# Fitting a nanobody to a helical site on an EF-hand protein

A surface that mixes hydrophobic and charged side chains poses a double problem: a binder must cover the nonpolar groups without burying the neighbouring charges unpaired. The target here, an EF-hand domain-containing protein from Anolis, presents such a site, with phenylalanines and leucines lying among glutamates and lysines on its helices. The binder is a nanobody of 113 residues. All structures and binding effects described here are computed predictions, not experimental observations.

Target sequence: MTKTKMETVADNIIDMFHNYSGQSKDSEKDTLDPVEFKKMIEVELPHFVKQVRDPKALENFFAKVDGNKNKHINFEEFMKLFGEFVVLSHEKFHHQEGGPHDHPHHH

Starting nanobody: QVQLQESGGGLVQPGGSLRLSCAASGTTDEDGIMGWYRQAPGKERELVASILYGIFAIYAESVEGRFTISRDNVKNTLYLQMNSLKPEDTAMYYCRDAYSGSWGQGTQVTVSS

The predicted pose of the binder on its target:
Amino acid sequence: MTKTKMETVADNIIDMFHNYSGQSKDSEKDTLDPVEFKKMIEVELPHFVKQVRDPKALENFFAKVDGNKNKHINFEEFMKLFGEFVVLSHEKFHHQEGGPHDHPHHH
Amino acid sequence: QVQLQESGGGLVQPGGSLRLSCAASGTTDEDGIMGWYRQAPGKERELVASILYGIFAIYAESVEGRFTISRDNVKNTLYLQMNSLKPEDTAMYYCRDAYSGSWGQGTQVTVSS
């Protein structure tokens, strides 16, 4: 049975999370520790990372995302964060030159 | 509803700088996406910059390296620092809150000799 495109996307997101989770000795569960999370963001979302001019800002961001200070991000927290990056990317897609707009199509 | 008020536009010479502000009132998601857009006469509105979580920004290629978006969640204010301004930056600049879909009324930036 062939998976649908949407089912394949879901699998890829799950695989992406697991490619980085559990890599360090401190992350033995289905979670990302601070090192794994930073690596994932830097490797997989480099376009967004390039725009962060202050290296301390990325460190501060991870501390903020880890809301209860347990130093680990579970899959549900990852999905909320990833969803926001997708929304940001979708906004660029709709408002860049030559792309679809809130206005009528052109070009 | 979210209400957005832009300020800081004006007339500047090429190479000059301006800082735009966008004060938000009402309920905003401080972890959400806000952005700056611009529209020159006879042209479509285009993205200038957007920011997520107050740190992850995207920029139009035409402004990258010259403009900096930032957000102050305490003041609930979005900023756009515009450096090395060029005549092609002349436009009405709008603030947008992505989750409410709200737009401000805009602030005019004019770059001319």

Numbering runs sequentially along each chain and follows no antibody convention. In the starting model, the binder's CDR2 loop covers the target's F48, F61, L81, F85 and L88. Binder D31 pairs with target K64, while binder Y37, S50 and R96 make polar contacts with target E91. Each candidate is built from, and compared with, the best design so far, called the reference. Replacements always refer to the binder.

## L52->W

The replacement L52->W, in CDR2, is inferior by the score. The leucine rests against target E84, F85 and L88, whereas the tryptophan candidate cannot be placed with confidence. An indole offers more hydrophobic surface, but it may not be accommodated with the rest of the loop unchanged.

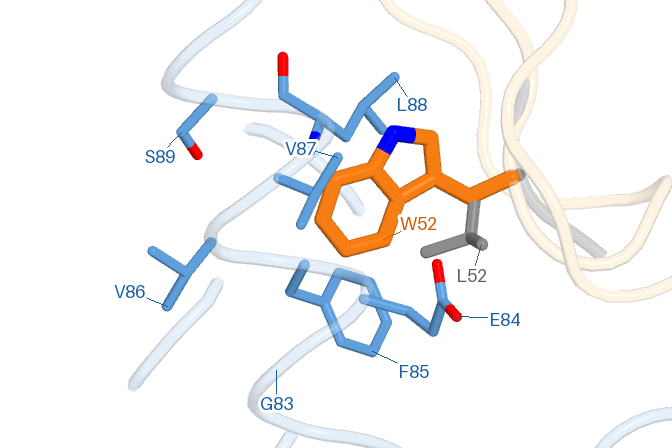
L52->W laid onto the reference pose near target E84, F85 and L88, with the old side chain gray, the new one orange and target residues blue. Each close-up shows one of several predicted models, with close polar atoms joined by dashes; the description keeps to bonds found in a majority of the models.

## L52->Y

With L52->Y, the candidate is also inferior by the score. Tyrosine brings a rigid ring and a hydroxyl to the leucine's place beside target F85 and L88. No reliable pose emerges to show which feature matters, and the starting design remains the reference.

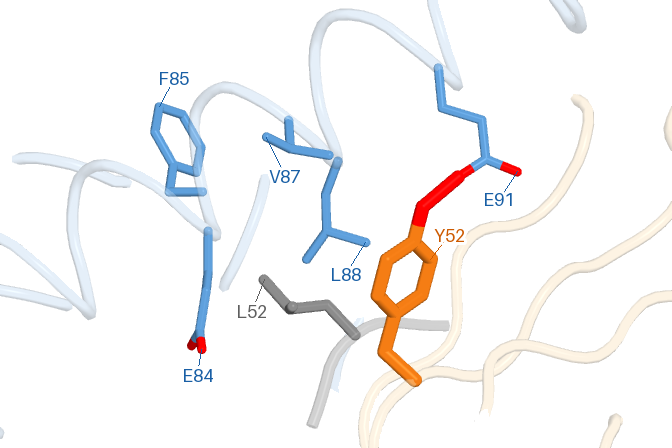
L52->Y beside target E84, F85, V87, L88 and E91.

## S50->M, L52->W and A57->Y

Together, the CDR2 replacements S50->M, L52->W and A57->Y are superior by the score and become the reference. M50 gives up the serine's hydrogen bond to target E91 and lies along L88, E91 and K92, whose side chains all offer nonpolar carbon. W52 keeps the leucine's partners, extends to target F48 and L81, and hydrogen-bonds to E84. Y57 makes a backbone hydrogen bond with target Q51, which the alanine only grazes.

The pose shifts, bringing binder Y53 against target K64 and V65 and drawing binder F56 away from V52 and F85. Since tryptophan alone is unfavorable, its fit probably depends on one or both accompanying replacements.

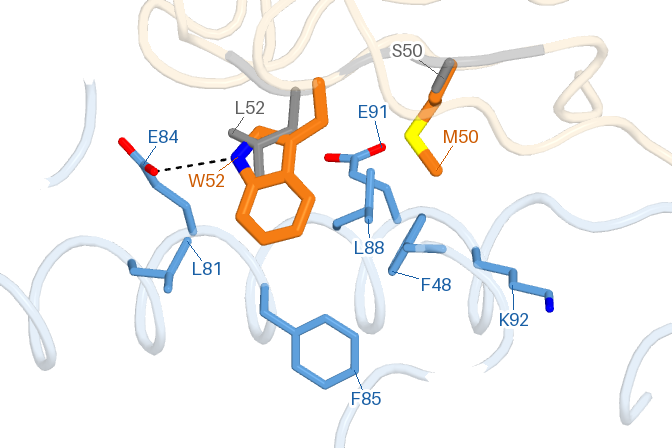
L52->W and S50->M among target F48, L81, E84, F85, L88, E91 and K92.

## W52->L and Y53->R

Combining W52->L and Y53->R in CDR2 gives a candidate far inferior by the score, with no dependable pose. In the reference, Y53 lies against target F61, K64, V65 and L81 and hydrogen-bonds to E84. Arginine could pair with that glutamate, but it would also sit near a lysine. Losing neighbouring aromatic rings plausibly costs packing, though the two effects cannot be separated.

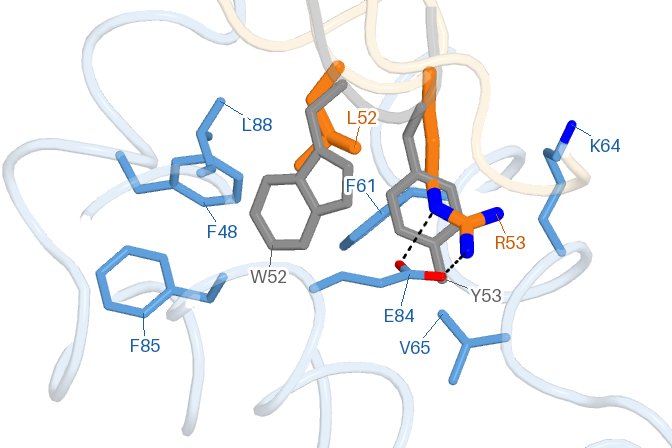
Y53->R and W52->L near target F48, F61, K64, E84, F85 and L88.

## D31->Q, I33->L and R96->Q

The candidate carrying D31->Q and I33->L in CDR1 and R96->Q in CDR3 is inferior by the score. Neutral glutamines cannot reproduce the salt bridges from D31 to target K64 and from R96 to target E91. Leucine also reshapes a side chain that touches target E84, V87 and L88. Lost charge pairing is a reasonable explanation, but the placement is too uncertain to confirm it.

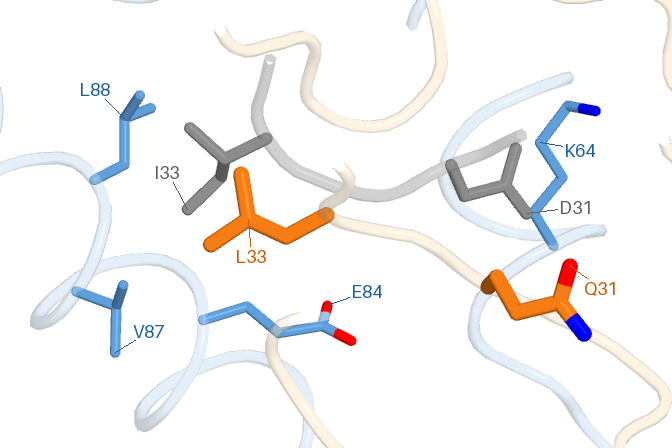
I33->L and D31->Q near target K64, E84, V87 and L88.

## F56->Y

A single added hydroxyl, F56->Y in CDR2, makes the candidate far inferior by the score. The phenylalanine nestles against target F48 and F61, while the tyrosine version yields no trustworthy complex. The likely inference is that this hydrophobic spot has neither room nor a hydrogen-bonding partner for a polar tip.

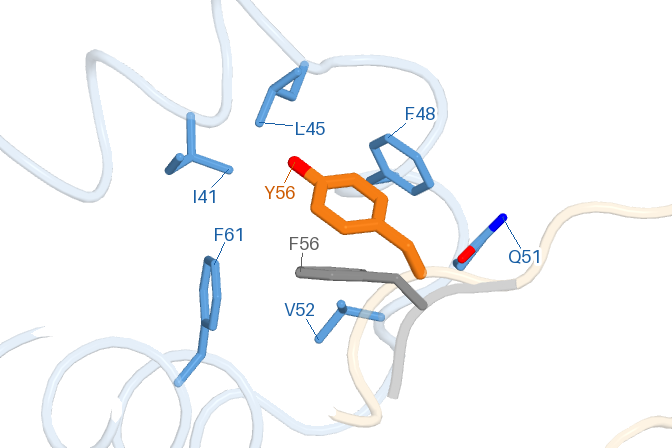
F56->Y laid onto the reference pose among target I41, L45, F48, V52 and F61.

## Y53->G

The CDR2 replacement Y53->G is inferior by the score. Glycine removes the ring that covers target F61, K64, V65 and L81, along with the hydrogen bond to E84, and may loosen the loop. The resulting complex is not confidently modelled.

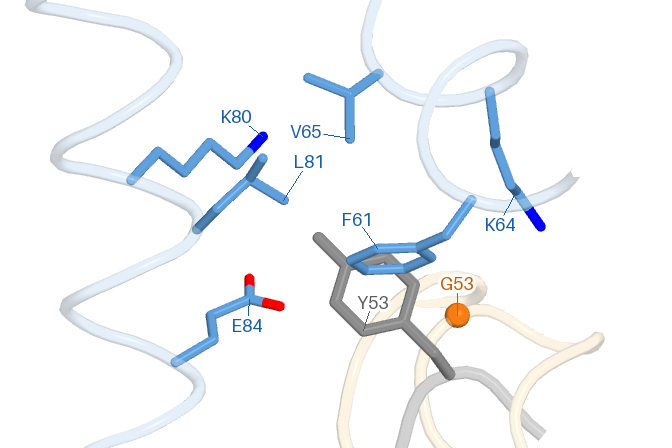
Y53->G beside target F61, K64, V65, L81 and E84.

## W52->L, Y57->N and I58->F

Applied together in CDR2, W52->L, Y57->N and I58->F prove inferior by the score. Leucine offers less surface than W52, asparagine alters the residue bonded to target Q51, and phenylalanine adds bulk where I58 meets target F48 and L88. Without a credible pose, no single replacement can be blamed.

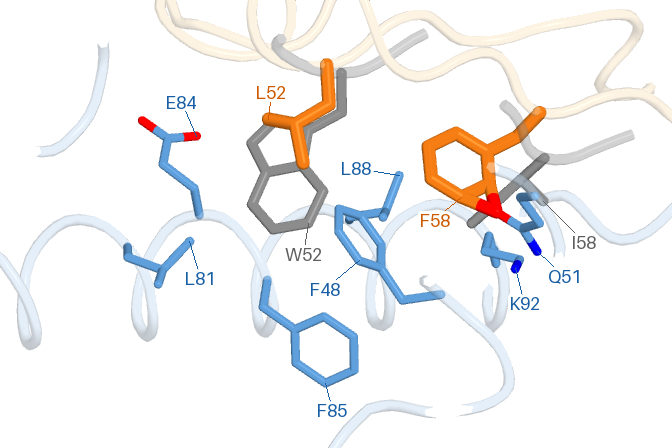
W52->L and I58->F near target F48, Q51, L81, F85, L88 and K92.

## D31->E and F56->R

Pairing D31->E in CDR1 with F56->R in CDR2 is far inferior by the score, and the binding geometry is unresolved. Glutamate preserves the charge that pairs with target K64, although on a longer side chain. Arginine puts a charge where a ring meets target F48 and F61. Given the tyrosine result at position 56, this is the likelier cause, but it is not isolated.

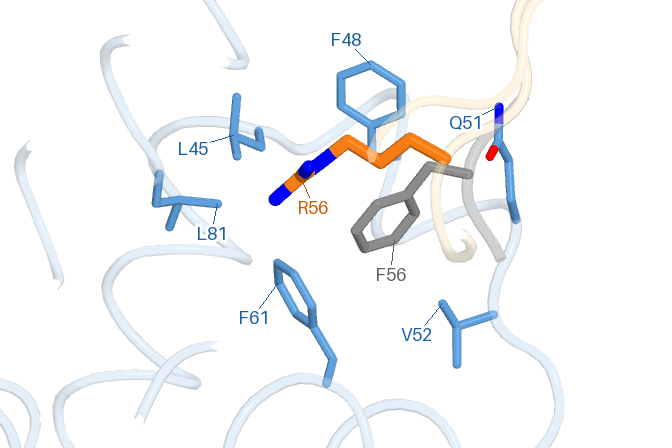
F56->R laid onto the reference pose among target L45, F48, V52, F61 and L81.

## T28->V and A98->V

The candidate with T28->V in CDR1 and A98->V in CDR3 is superior by the score, and both replacements are carried forward. Position 28 makes no lasting target contact in either form. A98 only brushes target V87, whereas V98 rests on E91, as binder Y37 now also does. Binder I55 gains contact with target A57, and binder F56 regains target V52, while W52 loses its hydrogen bond to E84. Closer packing around E91 may explain the gain, though an indirect contribution from V28 remains possible.

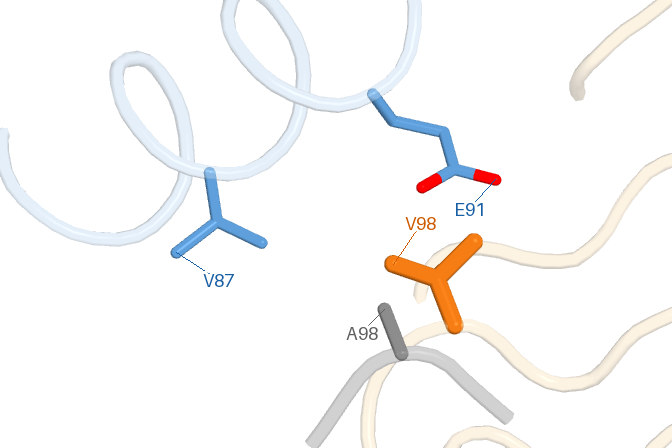
A98->V next to target V87 and E91.

## I58->V

Shortening a CDR2 side chain with I58->V is superior by the score and sets a new reference. Valine keeps the contact with target F48 and exchanges L88 for K92. Elsewhere, binder W103 loses contact with target H95. The smaller branched residue may sit more comfortably here, but the contacts alone do not explain the improvement.

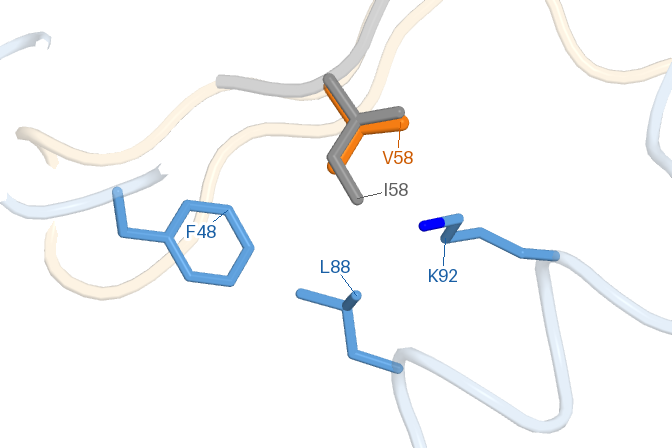
I58->V among target F48, L88 and K92.

## M50->I, Y57->H and V98->F

Introducing M50->I and Y57->H in CDR2 with V98->F in CDR3 leaves the candidate far inferior by the score. I50 touches target L88 and E91 but lacks methionine's reach to K92. H57 retains the backbone hydrogen bond to target Q51 without the tyrosine's packing. F98 adds a contact with target V87.

In the framework, binder R38 loses a salt bridge to target E97, and the backbone-to-backbone bond between binder L47 and target H95 gives way to a different hydrogen bond. These losses apparently outweigh the extra surface at position 98.

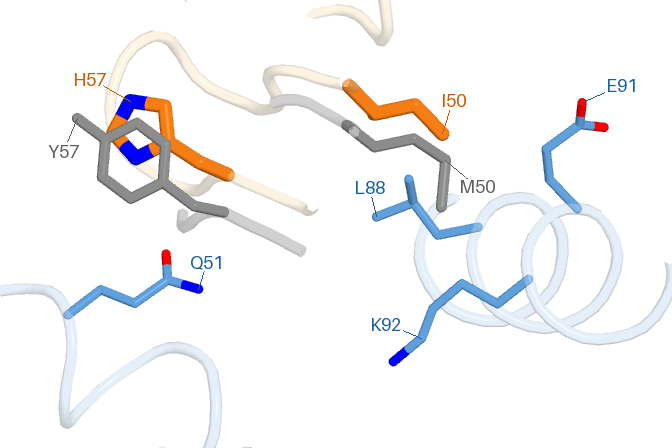
M50->I and Y57->H near target Q51, L88, E91 and K92.

## I55->V and V58->K

The CDR2 pair I55->V and V58->K is far inferior by the score and produces no convincing pose. Valine shortens the side chain that touches target A57. Lysine places a positive charge where V58 meets target F48 and K92, so burial and repulsion are both plausible penalties, although it is not tested alone.

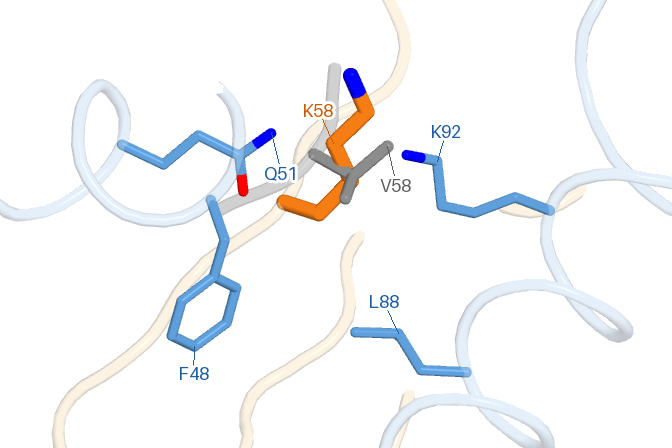
V58->K near target F48, Q51, L88 and K92.

## Y53->H, Y57->V and R96->T

With Y53->H and Y57->V in CDR2 and R96->T in CDR3, the result is far inferior by the score. H53 keeps target F61 and the hydrogen bond to E84, but loses K64 and L81. V57 scarcely reaches target Q51, and T96 cannot replace the salt bridge to E91. The framework links from R38 to target E97 and from L47 to the H95 backbone also disappear. The cost is probably spread over several places.

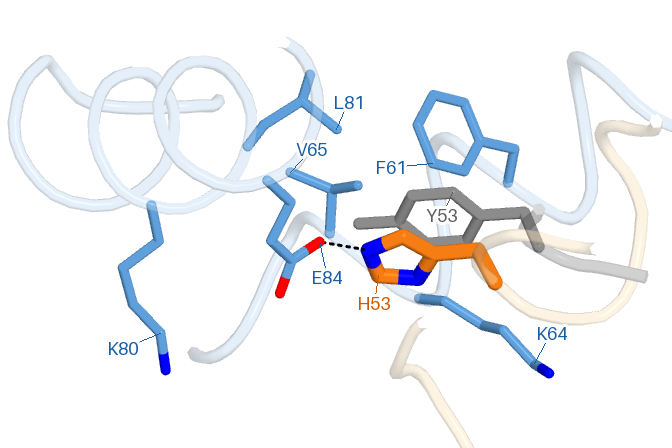
Y53->H beside target F61, K64, L81 and E84.

## Y53->K and Y57->V

The candidate bearing Y53->K and Y57->V, both in CDR2, is likewise far inferior by the score. K53 forms a salt bridge with target E84 and still touches F61 and K64, but leaves L81 and brings its charge near the target's lysine. V57 again gives up the hydrogen bond and packing at target Q51. The new ion pair appears insufficient to compensate for the two tyrosines.

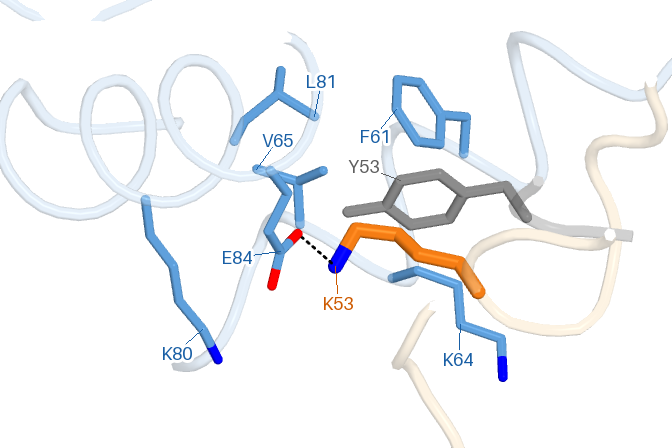
Y53->K beside target F61, K64, L81 and E84.

## Y53->G in the current reference

Made in the current reference, Y53->G is far inferior by the score. This time a pose is obtained: glycine only skims target F61 and K64, and the contacts with L81 and E84 vanish. Because nothing else is replaced, the comparison directly supports the importance of this CDR2 tyrosine.

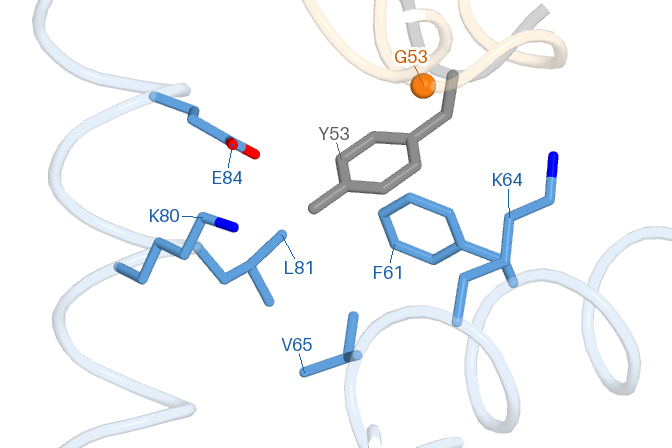
Y53->G with target F61, K64, V65, L81 and E84.

## M50->S, Y57->A and V98->A

Restoring starting residues through M50->S and Y57->A in CDR2 and V98->A in CDR3 is far inferior by the score. The small side chains withdraw the surface that covers target L88, E91, K92 and Q51, and no secure pose is found. As in the first candidate, W52 is present without M50 and Y57, which fits the inference that it needs their context.

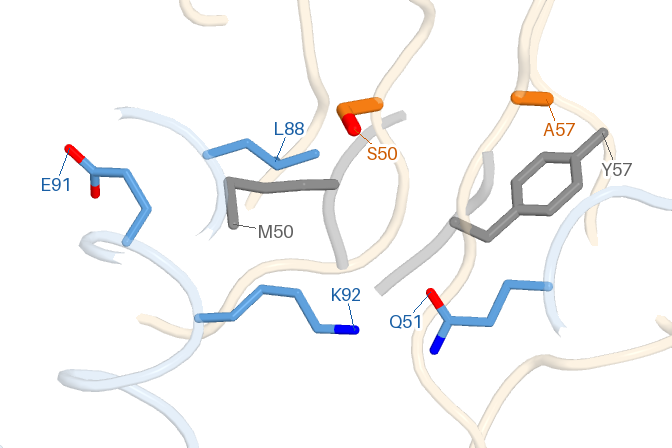
M50->S and Y57->A near target Q51, L88, E91 and K92.

## The final design

The best design is the reference established by I58->V. It carries T28->V, S50->M, L52->W, A57->Y, I58->V and A98->V and is far superior to the start by the score, although its predicted interface is only moderately confident.

Final nanobody: QVQLQESGGGLVQPGGSLRLSCAASGTVDEDGIMGWYRQAPGKERELVAMIWYGIFYVYAESVEGRFTISRDNVKNTLYLQMNSLKPEDTAMYYCRDVYSGSWGQGTQVTVSS

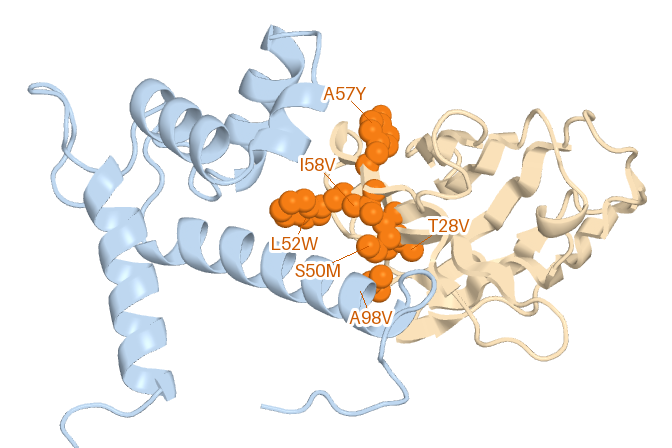
The final complex, with the target pale blue, the binder pale orange and side chains that differ from the start as orange spheres.

## What this target asks of a binder

The predictions favor an aromatic CDR2 core. Binder Y53 covers target F61, K64 and L81 while hydrogen-bonding to E84, and binder F56 supplies a wholly nonpolar ring against F48, V52 and F61. W52 spans target F48, L81, F85 and L88, but is favored only in designs that also carry a long, flexible M50 reaching K92 and Y57 lying on Q51.

Around this core, the models prefer compact valine at binder position 58 and, less certainly, at 98. The best design also keeps salt bridges from binder D31, R96 and R38 to target K64, E91 and E97, respectively, and the backbone bond from binder L47 to target H95.

The predictions argue against a hydroxyl at position 56, glycine at 53, and enlarging 52 on its own. Positive charges at 53, 56 or 58 are also disfavored, although each is tested only in combination. Overall, the modelled site favors closely fitted hydrophobic side chains at its centre, with charge pairing at its edges.